Antibody variants against a Sphingomonas DUF6894 family protein

The target is a DUF6894 family protein from Sphingomonas, or possibly one domain of it: MPRYHFHLESNSGTSGNVGDRELADDATAMHEAGKSADEVLMEELALSRPDPRAVVTVERSDGTKVAVVRANAEIEIFPAG

The starting antibody Fv, with its heavy (HC) and light (LC) chains each numbered sequentially: VH: EVQLQQSGAELVKPGASVKLSCTASGFTITDLFMHWVKQRPEKGLEWIGRIIAVSGDTKYDPKFQDKATITADTSSNTAYLQLSSLTSEDTAVYYCAGMRNGIMRYWGQGTTLTVSS VL: DIQMTQSPASLSASVGETVTITCRASGNLDGKVAWYQQKQGKSPQLLVYNANVLADGVPSRFSGSGSGTQYSLKINSLQPEDFGSYYCQHTDLDSATFGGGTKLEIK

Backbone model:
Amino acid sequence: MPRYHFHLESNSGTSGNVGDRELADDATAMHEAGKSADEVLMEELALSRPDPRAVVTVERSDGTKVAVVRANAEIEIFPAG
Amino acid sequence: EVQLQQSGAELVKPGASVKLSCTASGFTITDLFMHWVKQRPEKGLEWIGRIIAVSGDTKYDPKFQDKATITADTSSNTAYLQLSSLTSEDTAVYYCAGMRNGIMRYWGQGTTLTVSS
Amino acid sequence: DIQMTQSPASLSASVGETVTITCRASGNLDGKVAWYQQKQGKSPQLLVYNANVLADGVPSRFSGSGSGTQYSLKINSLQPEDFGSYYCQHTDLDSATFGGGTKLEIK
């Protein structure tokens, strides 16, 4: 079963390895990366980050880049009176 | 480096209230979910609740809903746990923990609370 | 409303043995499981996150595994410094749930 490395970058200043998993195929790895990015983005939004985003990079163990999942949200704030 | 420094040990009488503190250094508490965890002697870890300091939003385990109040003061970079109507069941070590990206990576040293007549 | 059941509650083993601690959930955790070690008189310390990622500085004799509703922590070649308590944990934005803990005693 292929092994995949997952790396996270977020605006909270957190980056690094967030998974080292044996998965059935690239499609499964991309799905897992998407779930991870969504969870981090939800945390960024709960923390009221001005530029919420999460970037998860997926590589095979041989260094082949499989996917980069970029999740972000746009926040438009209207001044209160 | 991120550190969570908790207030010192407390010895209090039943029926009183106490307010425990957890001060962060190396970051602002608005960058974390701040959790509180109870551990009685020879017992496991029990989650009390958490605060999102930037919004003031709190959630509690139902067992602690009427016992605990979690607050934060962003100007002092400190989270608080207030416990009311103390009984011997409240004797425990209380930890604060900082959560980022779903992981409680930062833990305070713990505060021992003893409730004794 | 996820329930976490950790087993065994206590375990005695000799230095050099391999031990496994199991955590079972009432629902799918999608790999969002952490493991903590707590030595007597100390705060919990993160060992494993996201089911199988070792935290920085954790010896490679520790490993995590599992998916869905069942997760395990394995300690190969048990060392004297490994005694203490171990906890699994699942979190979301609204709550955190710990397993009941496993006390590991070295013979």

Nothing here rests on a binding measurement; every structure and every outcome is a computed prediction.

Q: What does LC K32->R, in CDR-L1, do to the starting design?

A: Predicted binding is about unchanged. Like lysine, arginine packs against E39 on the target's helix and forms a salt bridge with it, so it gains no new partner. Elsewhere, the hydrogen bonds from the HC G102 backbone to target E43 and from LC Y49 to the target N17 backbone disappear. The starting design remains the template, the best design so far, on which the next variant is built.

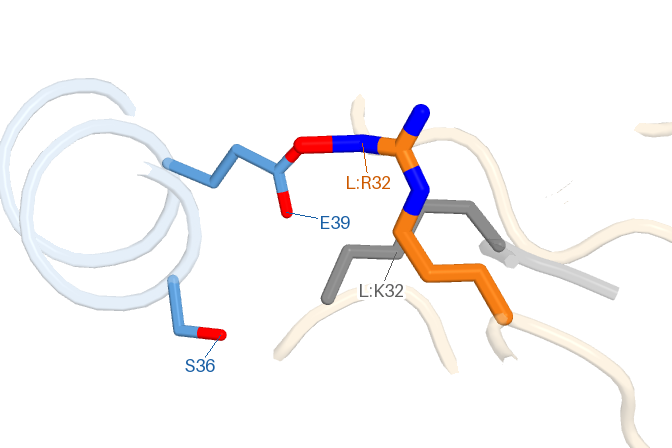
LC K32->R near target S36 and E39, with the old side chain in gray, the new one in orange and target residues in blue. Each close-up shows one of several predicted models, with close polar atoms joined by dashes; the text goes by what most predictions agree on, which may be fewer bonds.

Q: How does HC I52->Q, in CDR-H2, fare?

A: The modelled interaction gets weaker. Isoleucine rests against target A46, whose methyl group offers a small nonpolar surface. Glutamine's amide would find no hydrogen-bond partner in that side chain, but this is only an inference, because the variant cannot be placed on the target reliably. I52 stays.

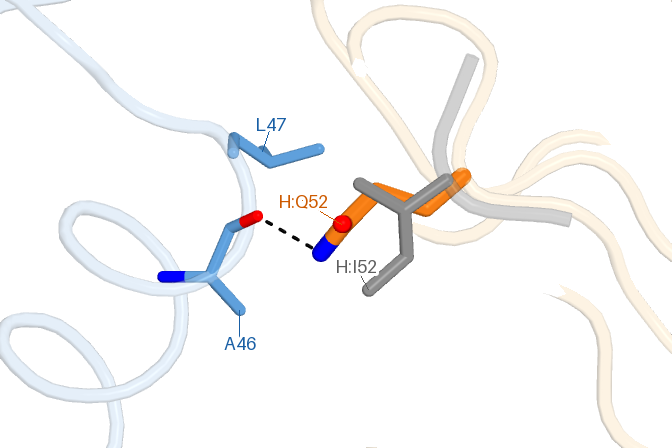
HC I52->Q beside target A46 and L47.

Q: What follows from HC D31->W, in CDR-H1?

A: This swap is expected to hurt. The aspartate lies against R49 in a target loop and forms a salt bridge with it. Tryptophan can stack on arginine, but it gives up the negative charge and needs far more room. Either could matter, and the variant's position is too uncertain to tell. The template is unchanged.

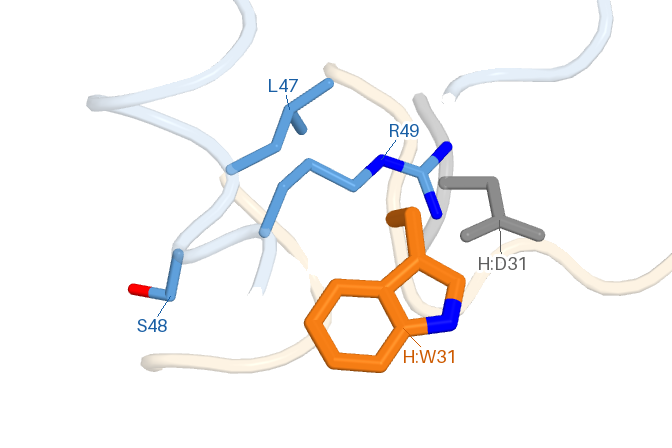
HC D31->W, laid onto the template's pose, with target L47, S48 and R49.

Q: What is the effect of HC N101->K, in CDR-H3?

A: The variant is inferior by the score. Asparagine packs against and hydrogen-bonds to T14 on a target strand, while its backbone hydrogen-bonds to target E43. A lysine might seem a natural partner for that glutamate, but no dependable model of the complex emerges. Its charge may be awkward to accommodate between strand and helix. The swap is dropped.

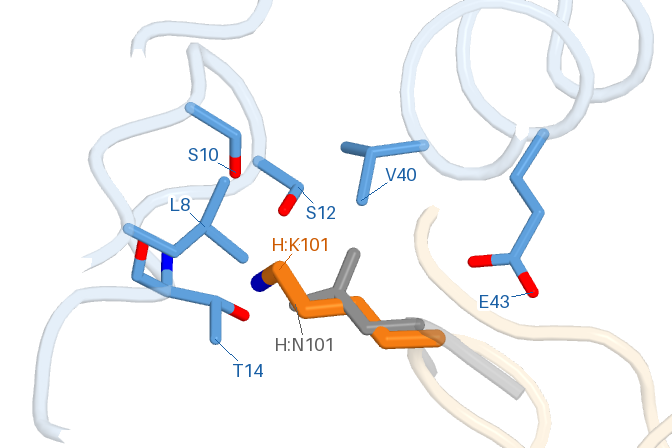
HC N101->K, overlaid on the template's pose, among target L8, T14, V40 and E43.

Q: And HC N101->L?

A: Predicted binding is improved. Leucine gives up the contacts with target T14 and packs against V40 and E43 on the target helix, keeping the backbone hydrogen bond to E43. It is close to asparagine in size but nonpolar, and covering the valine plausibly outweighs the lost polar contact.

The surroundings shift too. HC G102 loses its backbone hydrogen bond to target E43, LC L93 no longer packs on that residue, and LC D30 comes close to the like charge of target E32. This variant becomes the template.

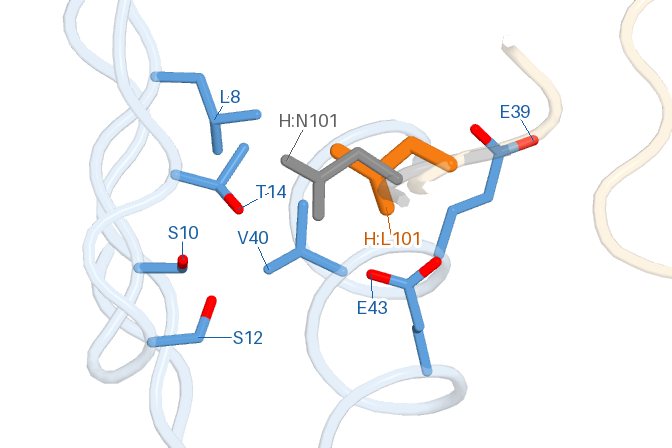
HC N101->L with target L8, T14, V40 and E43.

Q: With HC L101 in place, what does HC G102->Y do next door?

A: It is predicted to be deleterious. Glycine has no consistent contact with the target, whereas tyrosine packs against target E39 and E43 and makes a backbone hydrogen bond to E43. Meanwhile HC L101 trades its packing on E43 for target L8. The new contacts do not explain the decline; perhaps the loop needs glycine's flexibility or small size. G102 is retained.

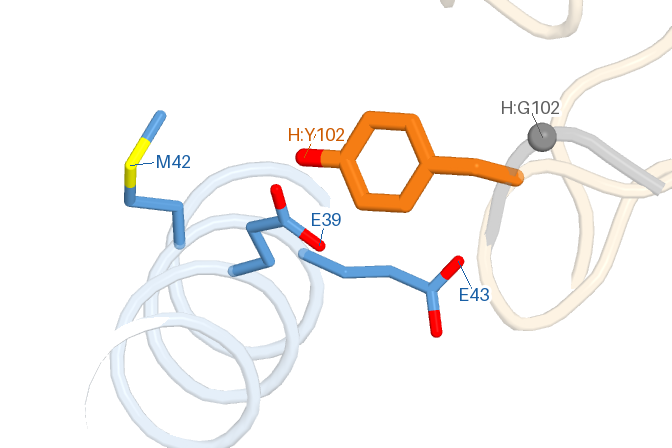
HC G102->Y alongside target E39, M42 and E43.

Q: How does HC I52->L compare with the template?

A: It is inferior by the score. Isoleucine still packs on target A46, and the leucine variant has no well-defined binding position. The two side chains have the same size and similar hydrophobicity, which suggests that shape matters here: isoleucine branches next to the backbone, leucine one carbon farther out. The template keeps I52.

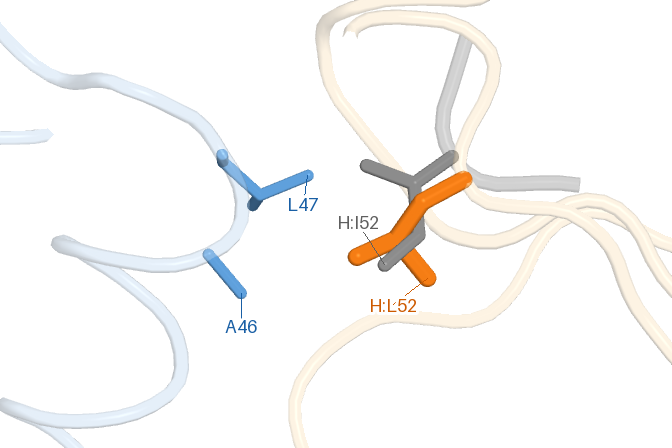
HC I52->L next to target A46 and L47.

Q: What happens with HC D31->P?

A: The modelled interaction gets much weaker. In the current template, D31 holds target R49 through a hydrogen bond from its own backbone. Proline restricts backbone geometry and removes both the amide hydrogen and the negative charge, so it may disturb how CDR-H1 meets the target loop. No trustworthy placement is available to check this, and the swap is discarded.

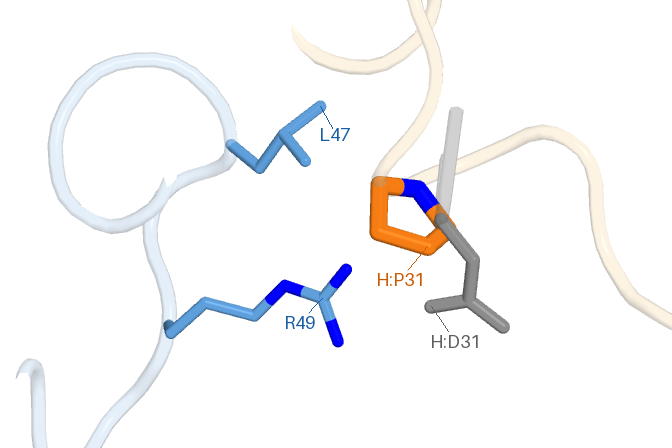
HC D31->P, superposed on the template's pose, near target L47 and R49.

Q: What does HC F33->G, also in CDR-H1, bring?

A: Predicted binding is sharply reduced. The phenylalanine ring lies across target E43, A46 and L47, covering a largely nonpolar patch at the end of the helix. Glycine leaves nothing to cover it and also loosens the backbone. The variant's arrangement on the target is uncertain, and F33 stays.

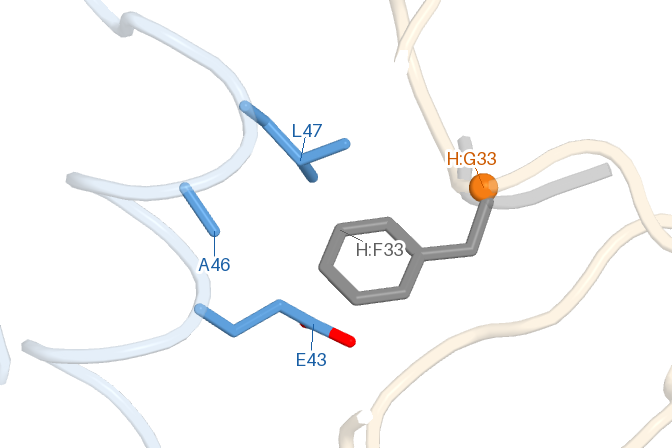
HC F33->G facing target E43, A46 and L47.

Q: And HC F33->P?

A: This too is predicted to be strongly deleterious, again without a reliable complex. Proline is nonpolar, but its ring folds back onto the backbone and is unlikely to span target E43, A46 and L47 as phenylalanine does. Since flexible glycine and rigid proline both fare badly, the missing aromatic side chain is the likeliest shared cause. The template stands.

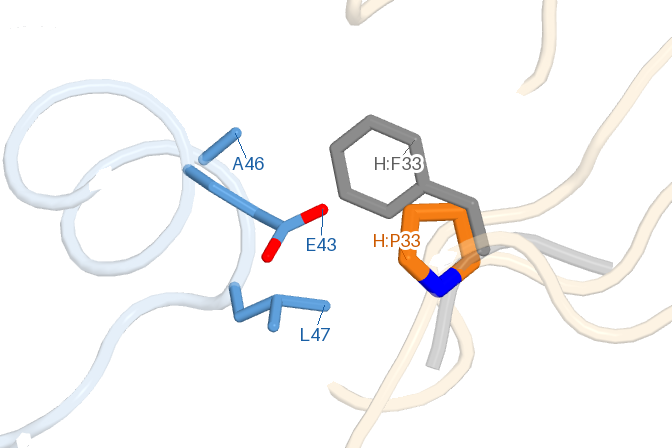
HC F33->P with target E43, A46 and L47.

Q: What is the result of LC L93->A, in CDR-L3?

A: The swap is expected to hurt. Leucine only grazes target E39 and M42 in this template, and alanine makes no lasting contact at all. Even light coverage of the methionine and the glutamate's carbon chain appears to be worth something. L93 is kept.

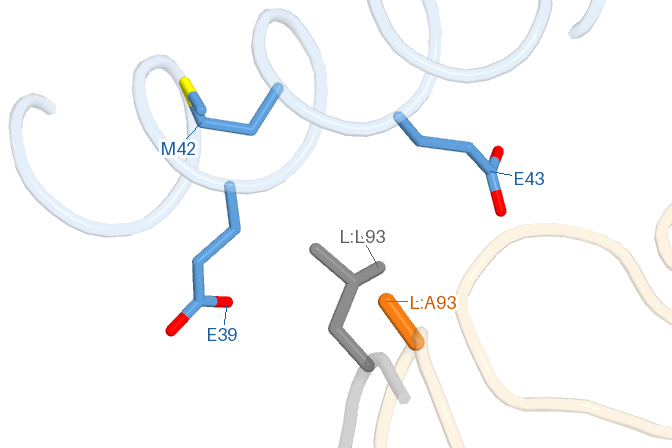
LC L93->A opposite target E39, M42 and E43.

Q: How does LC D30->E, in CDR-L1, turn out?

A: It is predicted to be roughly neutral. Aspartate forms a salt bridge with target K35 while sitting close to the negative charge of target E32. The longer glutamate keeps the bridge and escapes that close approach, with no clear gain. Either acid seems to serve, and the template keeps D30.

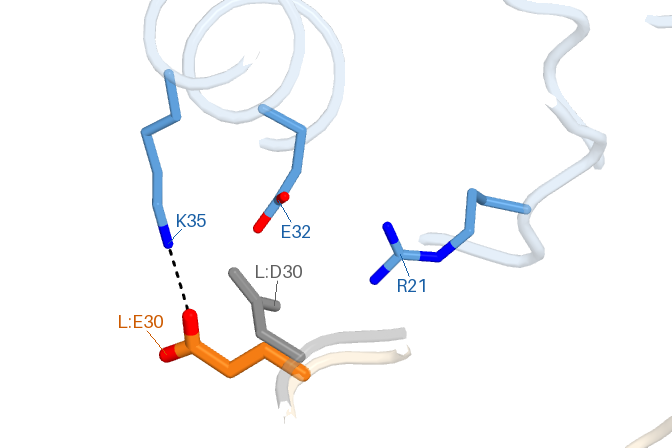
LC D30->E near target R21, E32 and K35.

Q: What does HC L101->H do?

A: Predicted binding stays about the same. Histidine preserves the packing on target V40 and the backbone hydrogen bond to target E43. It replaces leucine's packing on E43 with a side-chain hydrogen bond and also reaches target L8. Taken with the asparagine and lysine results, this suggests that the site favors a mostly uncharged side chain able to lie against V40, whether or not it is strictly nonpolar. L101 remains.

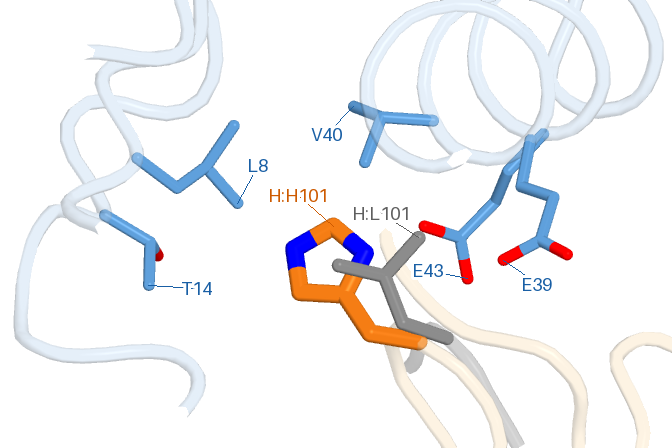
HC L101->H among target L8, V40 and E43.

Q: What does LC K32->R do on the template carrying HC L101?

A: Here the modelled interaction gets stronger. Lysine forms a salt bridge with target E39, while arginine bridges to both E32 and E39 and packs against target K35. Its broad guanidinium group suits the acidic residues along this helix face, apparently enough to offset the nearby positive charges of target R21 and K35.

The same swap was about neutral in the starting design, which differs only at HC 101. That change may shift the binder enough to bring target E32 within reach, so a swap's value can depend on its background. LC R32 joins the template.

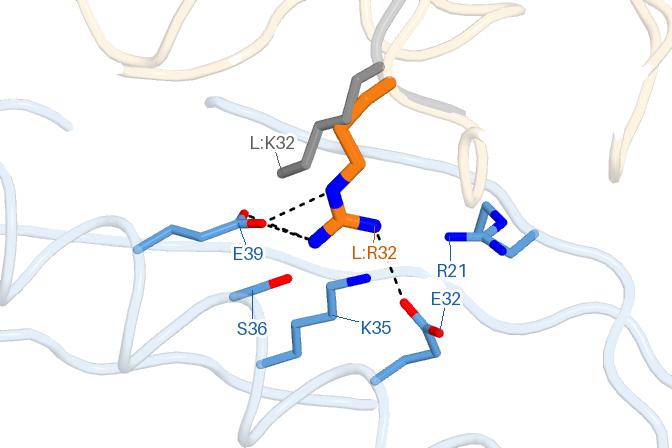
LC K32->R with target R21, E32, K35 and E39.

Q: What comes of LC L93->V?

A: The variant is about level with the template by the score. Leucine now packs against target E39 and M42, and valine does the same. Alongside the alanine result, this suggests that the position needs enough nonpolar bulk to reach the helix but is flexible about its exact shape. L93 stays.

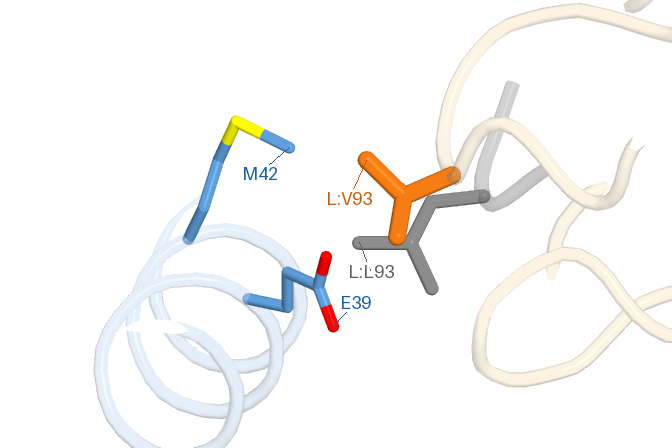
LC L93->V beside target E39 and M42.

Q: How does HC F33->A fare?

A: Predicted binding is greatly reduced, and the variant cannot be positioned with confidence. A methyl group cannot replace the ring's coverage of target E43, A46 and L47. Alanine lacks the unusual backbone behavior of glycine and proline, so this result points more firmly to the loss of the large side chain. F33 is retained.

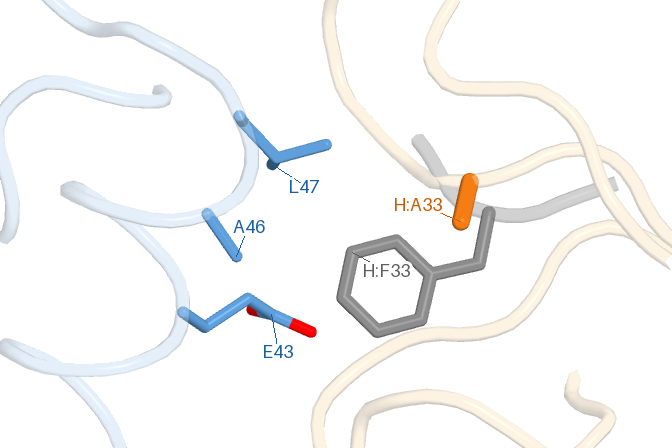
HC F33->A across from target E43, A46 and L47.

Q: What is the effect of HC I52->V?

A: It is predicted to be deleterious. Valine has isoleucine's branching but one carbon fewer, and firm packing on target A46 gives way to a glancing touch on A46 and L47. With glutamine and leucine also inferior, the site seems to need isoleucine's combination of reach, shape and nonpolar character. The template is unchanged.

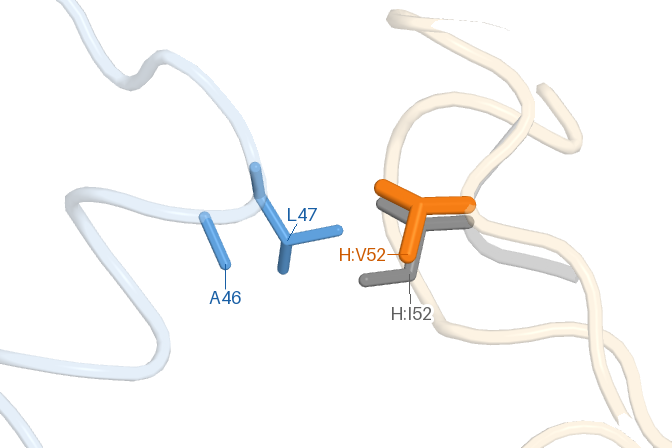
HC I52->V against target A46 and L47.

Q: What does LC G31->Y, in CDR-L1, do?

A: This swap is expected to help. Glycine only brushes R21 on a target strand. Tyrosine packs against that arginine and hydrogen-bonds to the backbone of target E22. An aromatic ring is a good partner for arginine, and the hydroxyl can engage an exposed strand backbone, which probably explains the gain. Unlike tyrosine at HC 102, it does so without displacing other contacts. LC Y31 is carried forward.

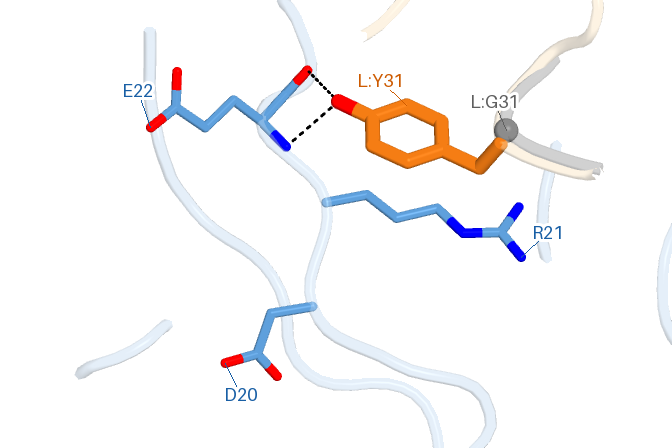
LC G31->Y with target D20, R21 and E22.

The best design overall combines HC N101->L, LC K32->R and LC G31->Y. It is far superior to the start by the score, although its predicted interface is only moderately confident.

Its sequence: VH: EVQLQQSGAELVKPGASVKLSCTASGFTITDLFMHWVKQRPEKGLEWIGRIIAVSGDTKYDPKFQDKATITADTSSNTAYLQLSSLTSEDTAVYYCAGMRLGIMRYWGQGTTLTVSS VL: DIQMTQSPASLSASVGETVTITCRASGNLDYRVAWYQQKQGKSPQLLVYNANVLADGVPSRFSGSGSGTQYSLKINSLQPEDFGSYYCQHTDLDSATFGGGTKLEIK

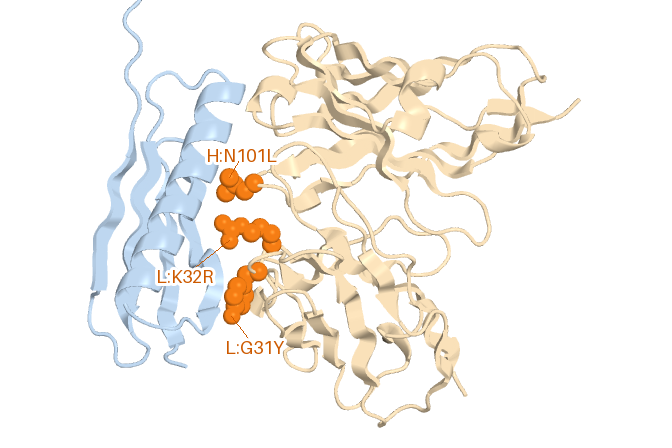
The whole final complex, with the target in pale blue, the binder in pale orange and side chains that differ from the start as orange spheres.

For this target, the predictions favor nonpolar coverage of the helix from V40 to L47. That means a large ring at HC F33 over target E43, A46 and L47, isoleucine at HC 52 against target A46, and leucine or histidine at HC 101 against target V40. Leucine or valine at LC 93 suits the neighboring surface at target E39.

Toward the other end of the helix, they favor matched charges: arginine at LC 32 for target E32 and E39, given HC L101, and either acid at LC 30 for target K35. On the strand, they favor tyrosine at LC 31 for target R21 and the E22 backbone. Aspartate at HC 31 is the preferred partner for target R49 among those tried. The final model also has HC V54 on target L47 and S48, HC R100 engaging target T14 and E43, and LC N50 and N52 bonded to the target backbone at V18 and D20, though none of these positions is varied.

The predictions argue most strongly against shrinking HC F33 or placing proline at HC 31. They also disfavor tryptophan at HC 31, even conservative swaps at HC 52, lysine at HC 101, tyrosine at HC 102 and alanine at LC 93.